# Designing a minibinder for the Intersectin-2 EH domain

The target is an EH domain of mouse Intersectin-2, a scaffold protein involved in endocytosis. The site is a helical surface bordered by a loop rich in aspartate and glycine.

Target sequence: SRLKYRQKFNSLDKGMSGYLSGFQARNALLQSNLSQTQLATIWTLADIDGDGQLKAEEFILAMHLTDMAKAGQPLPLTLPPELVPPSFRG

Starting minibinder, 86 residues: SMVRRLEREIRRLIREQERLLPLVARGSPRAEREFFRRHRRAGRLAVRLNAAAGGDRRARRTQRRLRRRVDALFVAAWDAFEREAQ

Predicted complex (target, then binder):
Amino acid sequence: SRLKYRQKFNSLDKGMSGYLSGFQARNALLQSNLSQTQLATIWTLADIDGDGQLKAEEFILAMHLTDMAKAGQPLPLTLPPELVPPSFRG
Amino acid sequence: SMVRRLEREIRRLIREQERLLPLVARGSPRAEREFFRRHRRAGRLAVRLNAAAGGDRRARRTQRRLRRRVDALFVAAWDAFEREAQ
């Protein structure tokens, strides 16, 4: 759920920077047991502002995408508008 | 053409990532950010190339080859994180 993934973000962002680097996010994403190709796609979709780091809302989205893939749903090629976090809509 | 421009841009991003990878391996936070910025960009361009290629067999083979390289670089960066973490 969204709350669970927010709490995981907070535990990983020990410096309270508001962002996770690829190093910080890596272990959480690897726990999904998805292929590295799938994880590469998830990163591409979740890094919305393209800065090479994940804000809390981007990390939550990434974890949601891992849940979708684990459930057997194909990952989208581009991020559908309904999945864009409200903070990025304007 | 659009196909050829996309292919060239993806190749350029790949070369840039290849140059950044040793710095990522040494733990440079700036190189890490710049590497993953290029990963996202290359991934998005690969989607556009797939659409632009249509039924063109050469372009489709090229798109698959470039996509595999983009994915391999992502893996290489994550492997480098493991070595640095030790």
């Amino acid at each position: 759920s969204r709350l669970k993934y927010r709490q995981k973000f907070n535990s990983l962002d020990k410096g309270m920077s508001g962002y996770l680097s690829g190093f910080q996010a890596r272990n959480a994403l690897l726990q999904s047991n998805l292929s590295q190709t799938q994880l590469a796609t998830i990163w591409t979709l979740a890094d919305i502002d393209g800065d090479g780091q994940l804000k809390a809302e981007e990390f939550i989205l990434a974890m949601h995408l891992t849940d979708m893939a684990k459930a057997g749903q194909p990952l989208p090629l581009t991020l559908p508008p309904e999945l864009v976090p409200p903070s990025f809509r304007g | 053409s659009m196909v050829r421009r996309l292919e060239r841009e993806i190749r350029r991003l790949i070369r840039e990532q290849e140059r950044l990878l040793p710095l990522v391996a040494r733990g440079s936070p700036r190189a890490e950010r710049e590497f993953f910025r290029r990963h996202r960009r290359a991934g998005r361009l690969a989607v556009r190339l797939n659409a632009a290629a249509g039924g063109d067999r050469r372009a489709r083979r090229t798109q698959r080859r470039l996509r595999r390289r983009v994915d391999a670089l992502f893996v290489a960066a994550w492997d480098a994180f493991e070595r640095e973490a030790q």

Every structure and binding effect described here is computed, and none is measured.

The binder meets the site with its second and third helices. Each step is compared with the baseline, the best design so far, which is initially the starting sequence.

## Helix 3 and the target's helical surface

Step 1 puts tyrosine in place of binder Phe74, which rests against target Leu39, Ala40 and Trp43. With this replacement, binding is predicted to be far poorer. No reliable bound arrangement emerges. Tyrosine adds only a hydroxyl, so this nonpolar patch may lack either the room or a hydrogen-bond partner for it.

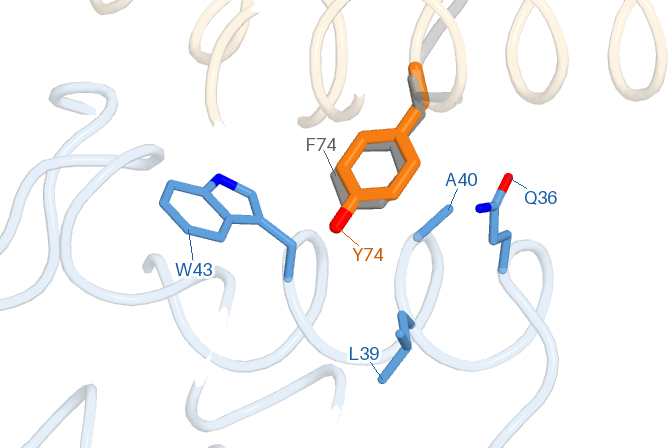
Tyrosine (orange) in place of binder Phe74 (gray), laid onto the baseline's pose, with target Gln36, Leu39, Ala40 and Trp43 in blue. These views use one predicted model apiece and draw its polar contacts as dashes; the discussion ignores those that don't recur across predictions.

Step 2 tries leucine in place of Phe74 on the same patch. Upon this change, the complex is expected to form far less readily, and the binder's placement is uncertain. Leucine is hydrophobic too, which suggests that the ring's size and flat shape matter as well.

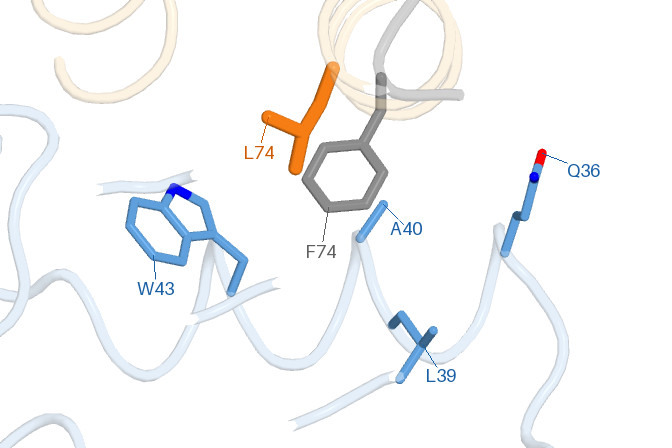
Leucine in place of binder Phe74, with target Gln36, Leu39, Ala40 and Trp43.

Step 3 puts valine in place of binder Trp78, which lies across target Arg26, Leu29 and Leu30. Of the two designs, the better predicted binder is the baseline, by a wide margin. The variant cannot be placed with confidence. A small, branched side chain probably leaves bare much of the surface that the indole covers.

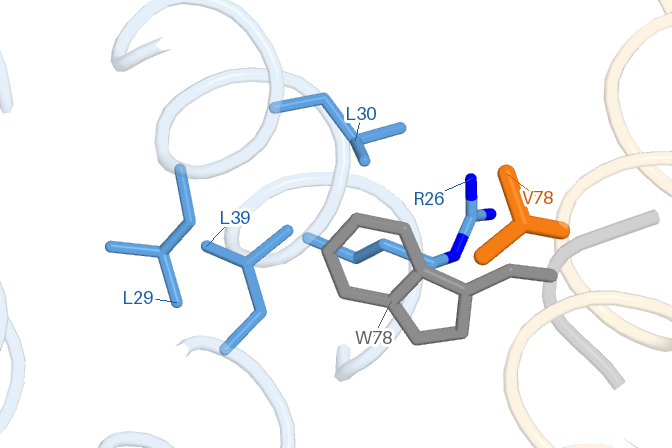
Valine in place of binder Trp78, with target Arg26, Leu29, Leu30 and Leu39.

Step 4 puts serine in place of binder Glu82, which leans on target Arg26 and forms a salt bridge with it. Predicted binding goes down, and the starting design remains the baseline. No dependable new contacts can be read, but serine lacks both charge and reach, so losing the salt bridge is a plausible cause.

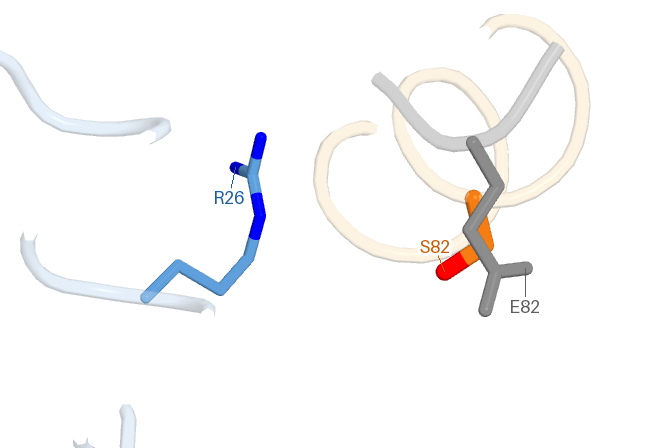
Serine in place of binder Glu82, with target Arg26.

## Helix 2 and the edges of the interface

Step 5 puts aspartate in place of binder Glu32, which hydrogen-bonds to the backbone of target Phe23. If this replacement is made, binding is expected to be far better, and the variant becomes the baseline. Asp32 bonds to the backbone of target Gly22 as well as Phe23. Backbone NH groups at the start of a helix are good partners for a carboxylate, and the shorter side chain seems to present it more suitably.

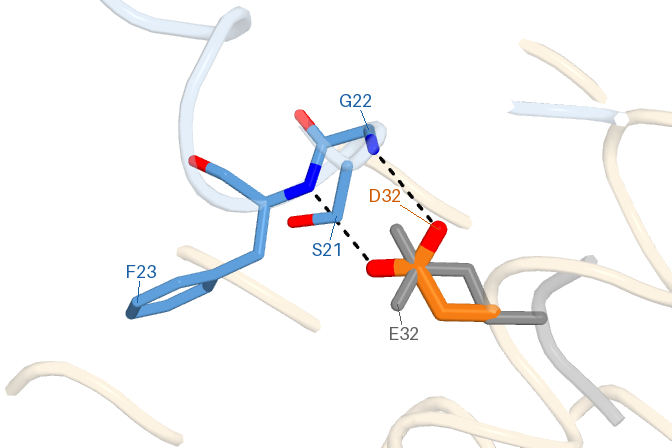
Aspartate in place of binder Glu32, with target Ser21, Gly22 and Phe23.

Step 6 combines serine in place of binder Phe36 with lysine in place of Arg37. The phenylalanine sits against target Gly22, Trp43 and Gly52, while the arginine grazes target Gly50, Asp51 and Gly52. The modelled complex forms far less readily, with no well-defined arrangement. Loss of aromatic packing is a likely cause, although the two replacements cannot be separated.

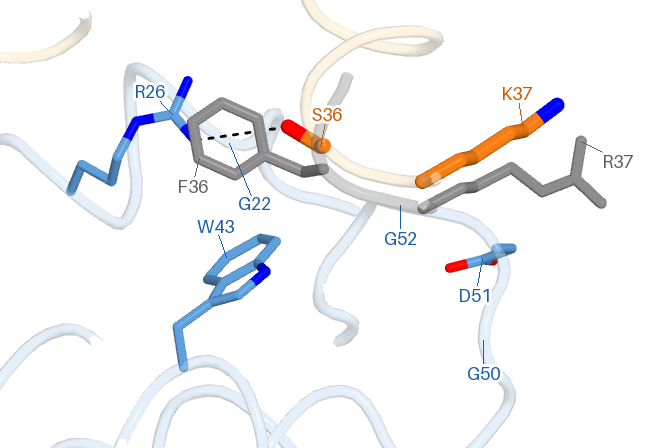
Serine and lysine in place of binder Phe36 and Arg37, with target Gly22, Arg26, Trp43, Gly50, Asp51 and Gly52.

Step 7 puts leucine in place of binder Glu84, which has no persistent contact with the target. Between variant and baseline, the prediction strongly favors the baseline. The variant's position on the target is unresolved, and the contacts do not explain the loss.

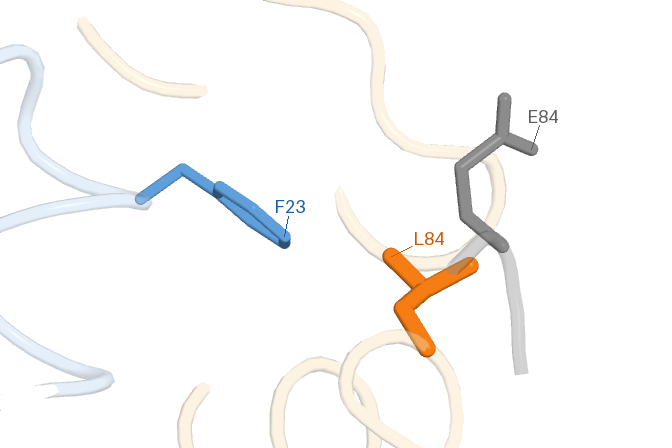
Leucine in place of binder Glu84, with target Phe23.

Step 8 puts serine in place of binder Arg37, which brushes the target loop from Gly50 to Gly52. Computed binding falls. Yet Ser37 hydrogen-bonds to the backbone of target Gly50 and touches Asp51, and binder Trp78 gains a bond to the backbone of target Gly22. These additions do not account for the result; perhaps the arginine's longer-range attraction to the acidic loop is worth more.

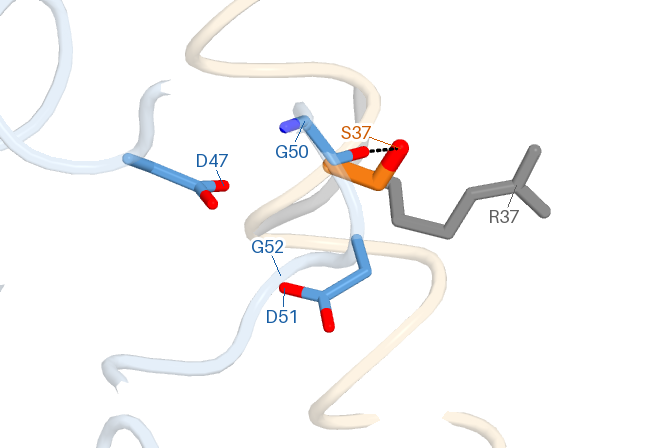
Serine in place of binder Arg37, with target Asp47, Gly50, Asp51 and Gly52.

Step 9 pairs glutamate in place of binder Arg33, which rests on target Gln53, with methionine in place of binder Phe74, which covers target Leu39, Ala40 and Trp43. If both are made, binding is predicted to be far poorer.

The binder shifts. Its Glu33 bonds to the backbone of target Gly22, while its Asp32 trades that bond for a salt bridge with target Arg26. Met74 retains only target Ala40, binder His39 loses its hold on that alanine, and binder Trp78 picks up target Gln36 and Ala40. The charge reversal, the missing ring or both could drive this rearrangement.

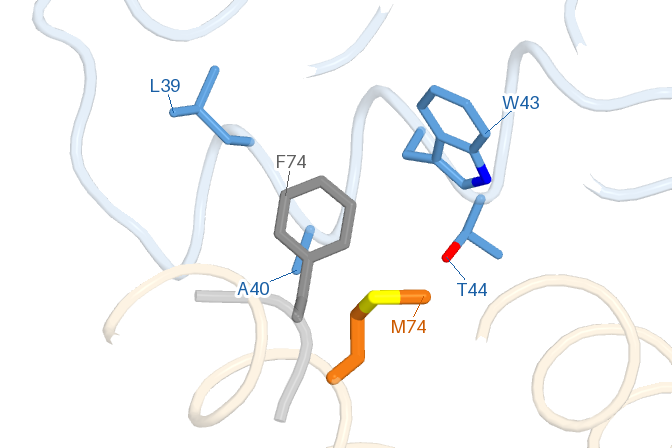
Methionine in place of binder Phe74, with target Leu39, Ala40, Trp43 and Thr44.

Step 10 tries tyrosine in place of binder Arg33, the neighbor of target Gln53. Upon this replacement, the complex is expected to assemble much less readily, and no trustworthy structure results. A flexible, positive side chain may suit the edge of the acidic loop better than a rigid, neutral ring.

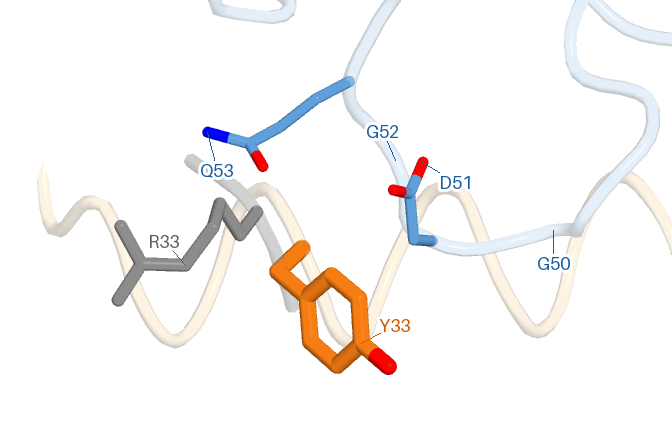
Tyrosine in place of binder Arg33, with target Gly50, Asp51, Gly52 and Gln53.

## The center of the site, around target Trp43

Step 11 puts arginine in place of binder His39. The histidine nestles against target Ala40 and Trp43 and hydrogen-bonds to the Ala40 backbone and to target Thr44. Of the two designs, the baseline is by far the better predicted binder. The variant has no settled placement, possibly because arginine is too long for a spot fitted to a compact ring.

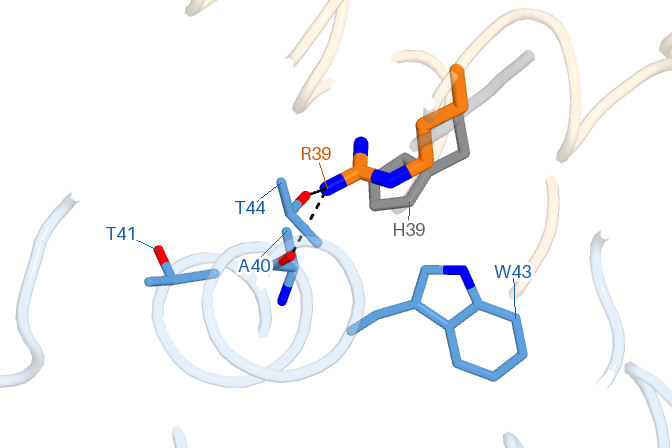
Arginine in place of binder His39, with target Ala40, Thr41, Trp43 and Thr44.

Step 12 tries glutamine in place of the same His39. Modelled binding drops sharply, again without a reliable arrangement. Glutamine can mimic some of histidine's hydrogen bonding, so the two steps together suggest that this position needs ring packing and polar geometry at once.

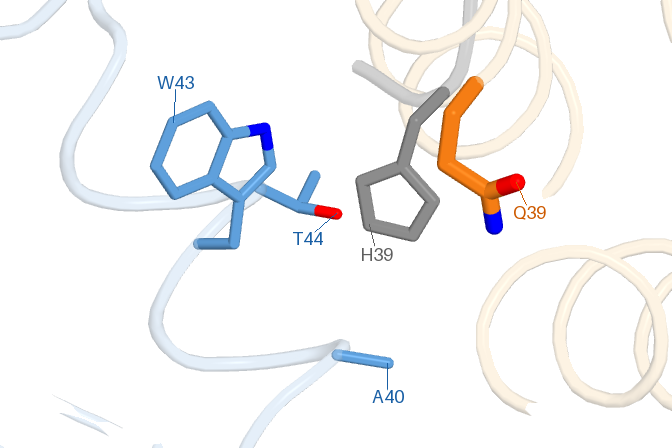
Glutamine in place of binder His39, with target Ala40, Trp43 and Thr44.

Step 13 combines glutamine in place of binder Arg37, which skims the target's acidic loop, with aspartate in place of binder Phe74, the partner of target Leu39, Ala40 and Trp43. With both made, binding is expected to be far poorer, and the bound geometry is uncertain. A charge on that nonpolar patch is probably costly, though losing the arginine may contribute.

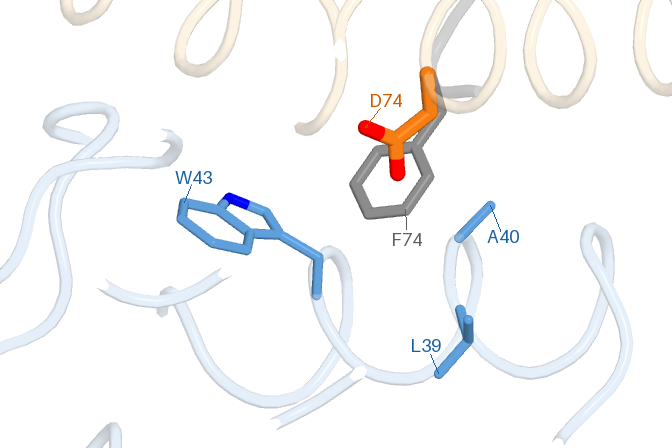
Aspartate in place of binder Phe74, laid onto the baseline's pose, with target Leu39, Ala40 and Trp43.

## The polar flanks, at target Gln36 and Asp47

Step 14 puts lysine in place of binder Arg67, which hydrogen-bonds to target Thr41, and serine in place of binder Val75, which touches target Gln36. Upon these replacements, the complex is predicted to form more readily, and both join Asp32 in the baseline. Ser75 stays against Gln36 and adds a hydrogen bond to it, Lys67 only grazes target Thr37 and Thr41, and binder Val47 now meets target Leu77. A polar partner for the glutamine may help, but neither replacement is tested alone.

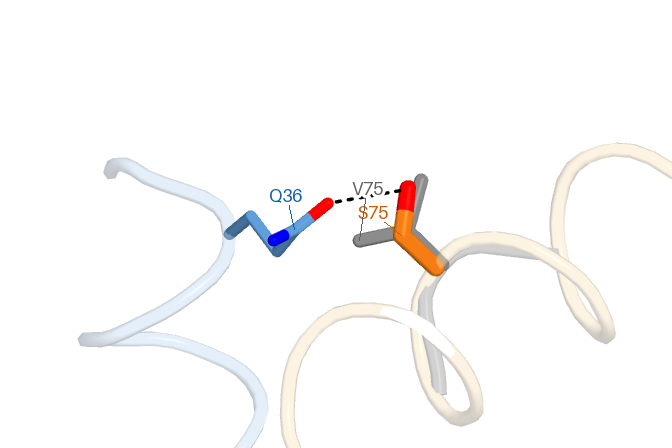
Serine in place of binder Val75, with target Gln36.

Step 15 puts threonine in place of binder Arg40, which lies along target Thr44, Asp47 and Gly50 and bonds to the backbone of target Asp47 and Ile48. Of the two designs, the variant is much the better predicted binder, and it becomes the baseline. Thr40 hydrogen-bonds to target Trp43 and Asp47 and sits against Asp47 and Gly50. Binder Arg44, one helical turn along, now bonds to the backbone of target Thr44, Asp47 and Ile48. The smaller residue apparently makes room for this arginine to take over at the loop while forming bonds of its own.

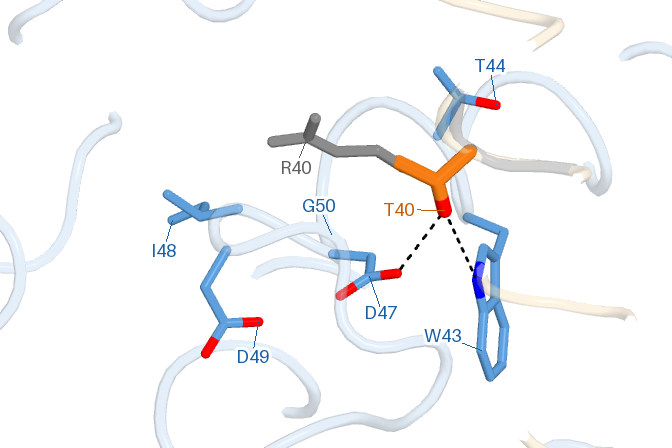
Threonine in place of binder Arg40, with target Trp43, Thr44 and Asp47 through Gly50.

Step 16 puts asparagine in place of binder Asp79, which makes no lasting contact with the target. Predicted binding stays about where it is, and the baseline is kept. Asn79 finds no steady partner either, so this charge seems to matter little.

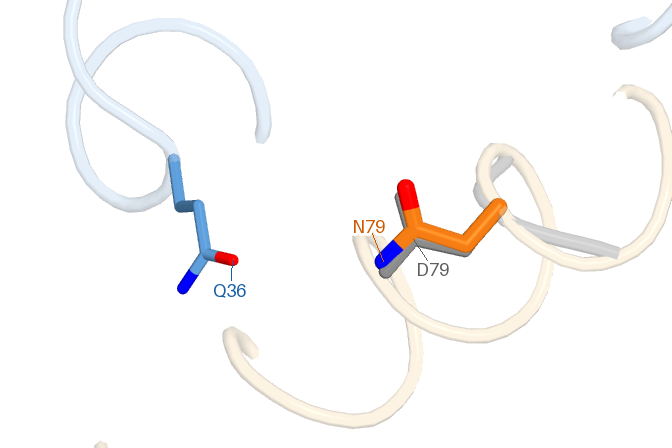
Asparagine in place of binder Asp79, with target Gln36.

## The interface as a whole

The best design is the one from step 15, carrying Asp32, Thr40, Lys67 and Ser75. It is predicted to bind far better than the start, with a confidently modelled interface.

Final sequence: SMVRRLEREIRRLIREQERLLPLVARGSPRADREFFRRHTRAGRLAVRLNAAAGGDRRARRTQRRLKRRVDALFSAAWDAFEREAQ

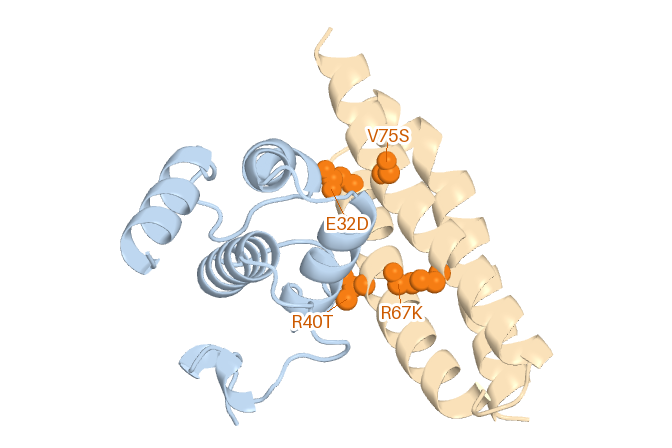
The final complex, with the target pale blue, the binder pale orange and the side chains that differ from the start as orange spheres.

The predictions favor a binder with closely fitted rings at its center: Phe74 and His39 against target Ala40 and Trp43, and binder Trp78 across target Arg26, Leu29 and Leu30. Binder Phe36 and Phe81 extend this surface, although the former is changed only as part of a pair and the latter never.

Around these rings, the predictions favor short polar side chains on the binder: aspartate at 32 for the target backbone, threonine at 40 with Arg44 reaching the loop, and serine at 75, supported only together with lysine at 67. They also favor keeping binder Arg33 and Arg37 beside the acidic loop, Glu82 opposite target Arg26 and, for reasons the contacts leave open, binder Glu84. The changes to avoid are shrinking or reshaping the central rings, adding polarity at binder position 74, and removing those favored charges, even in exchange for a new hydrogen bond.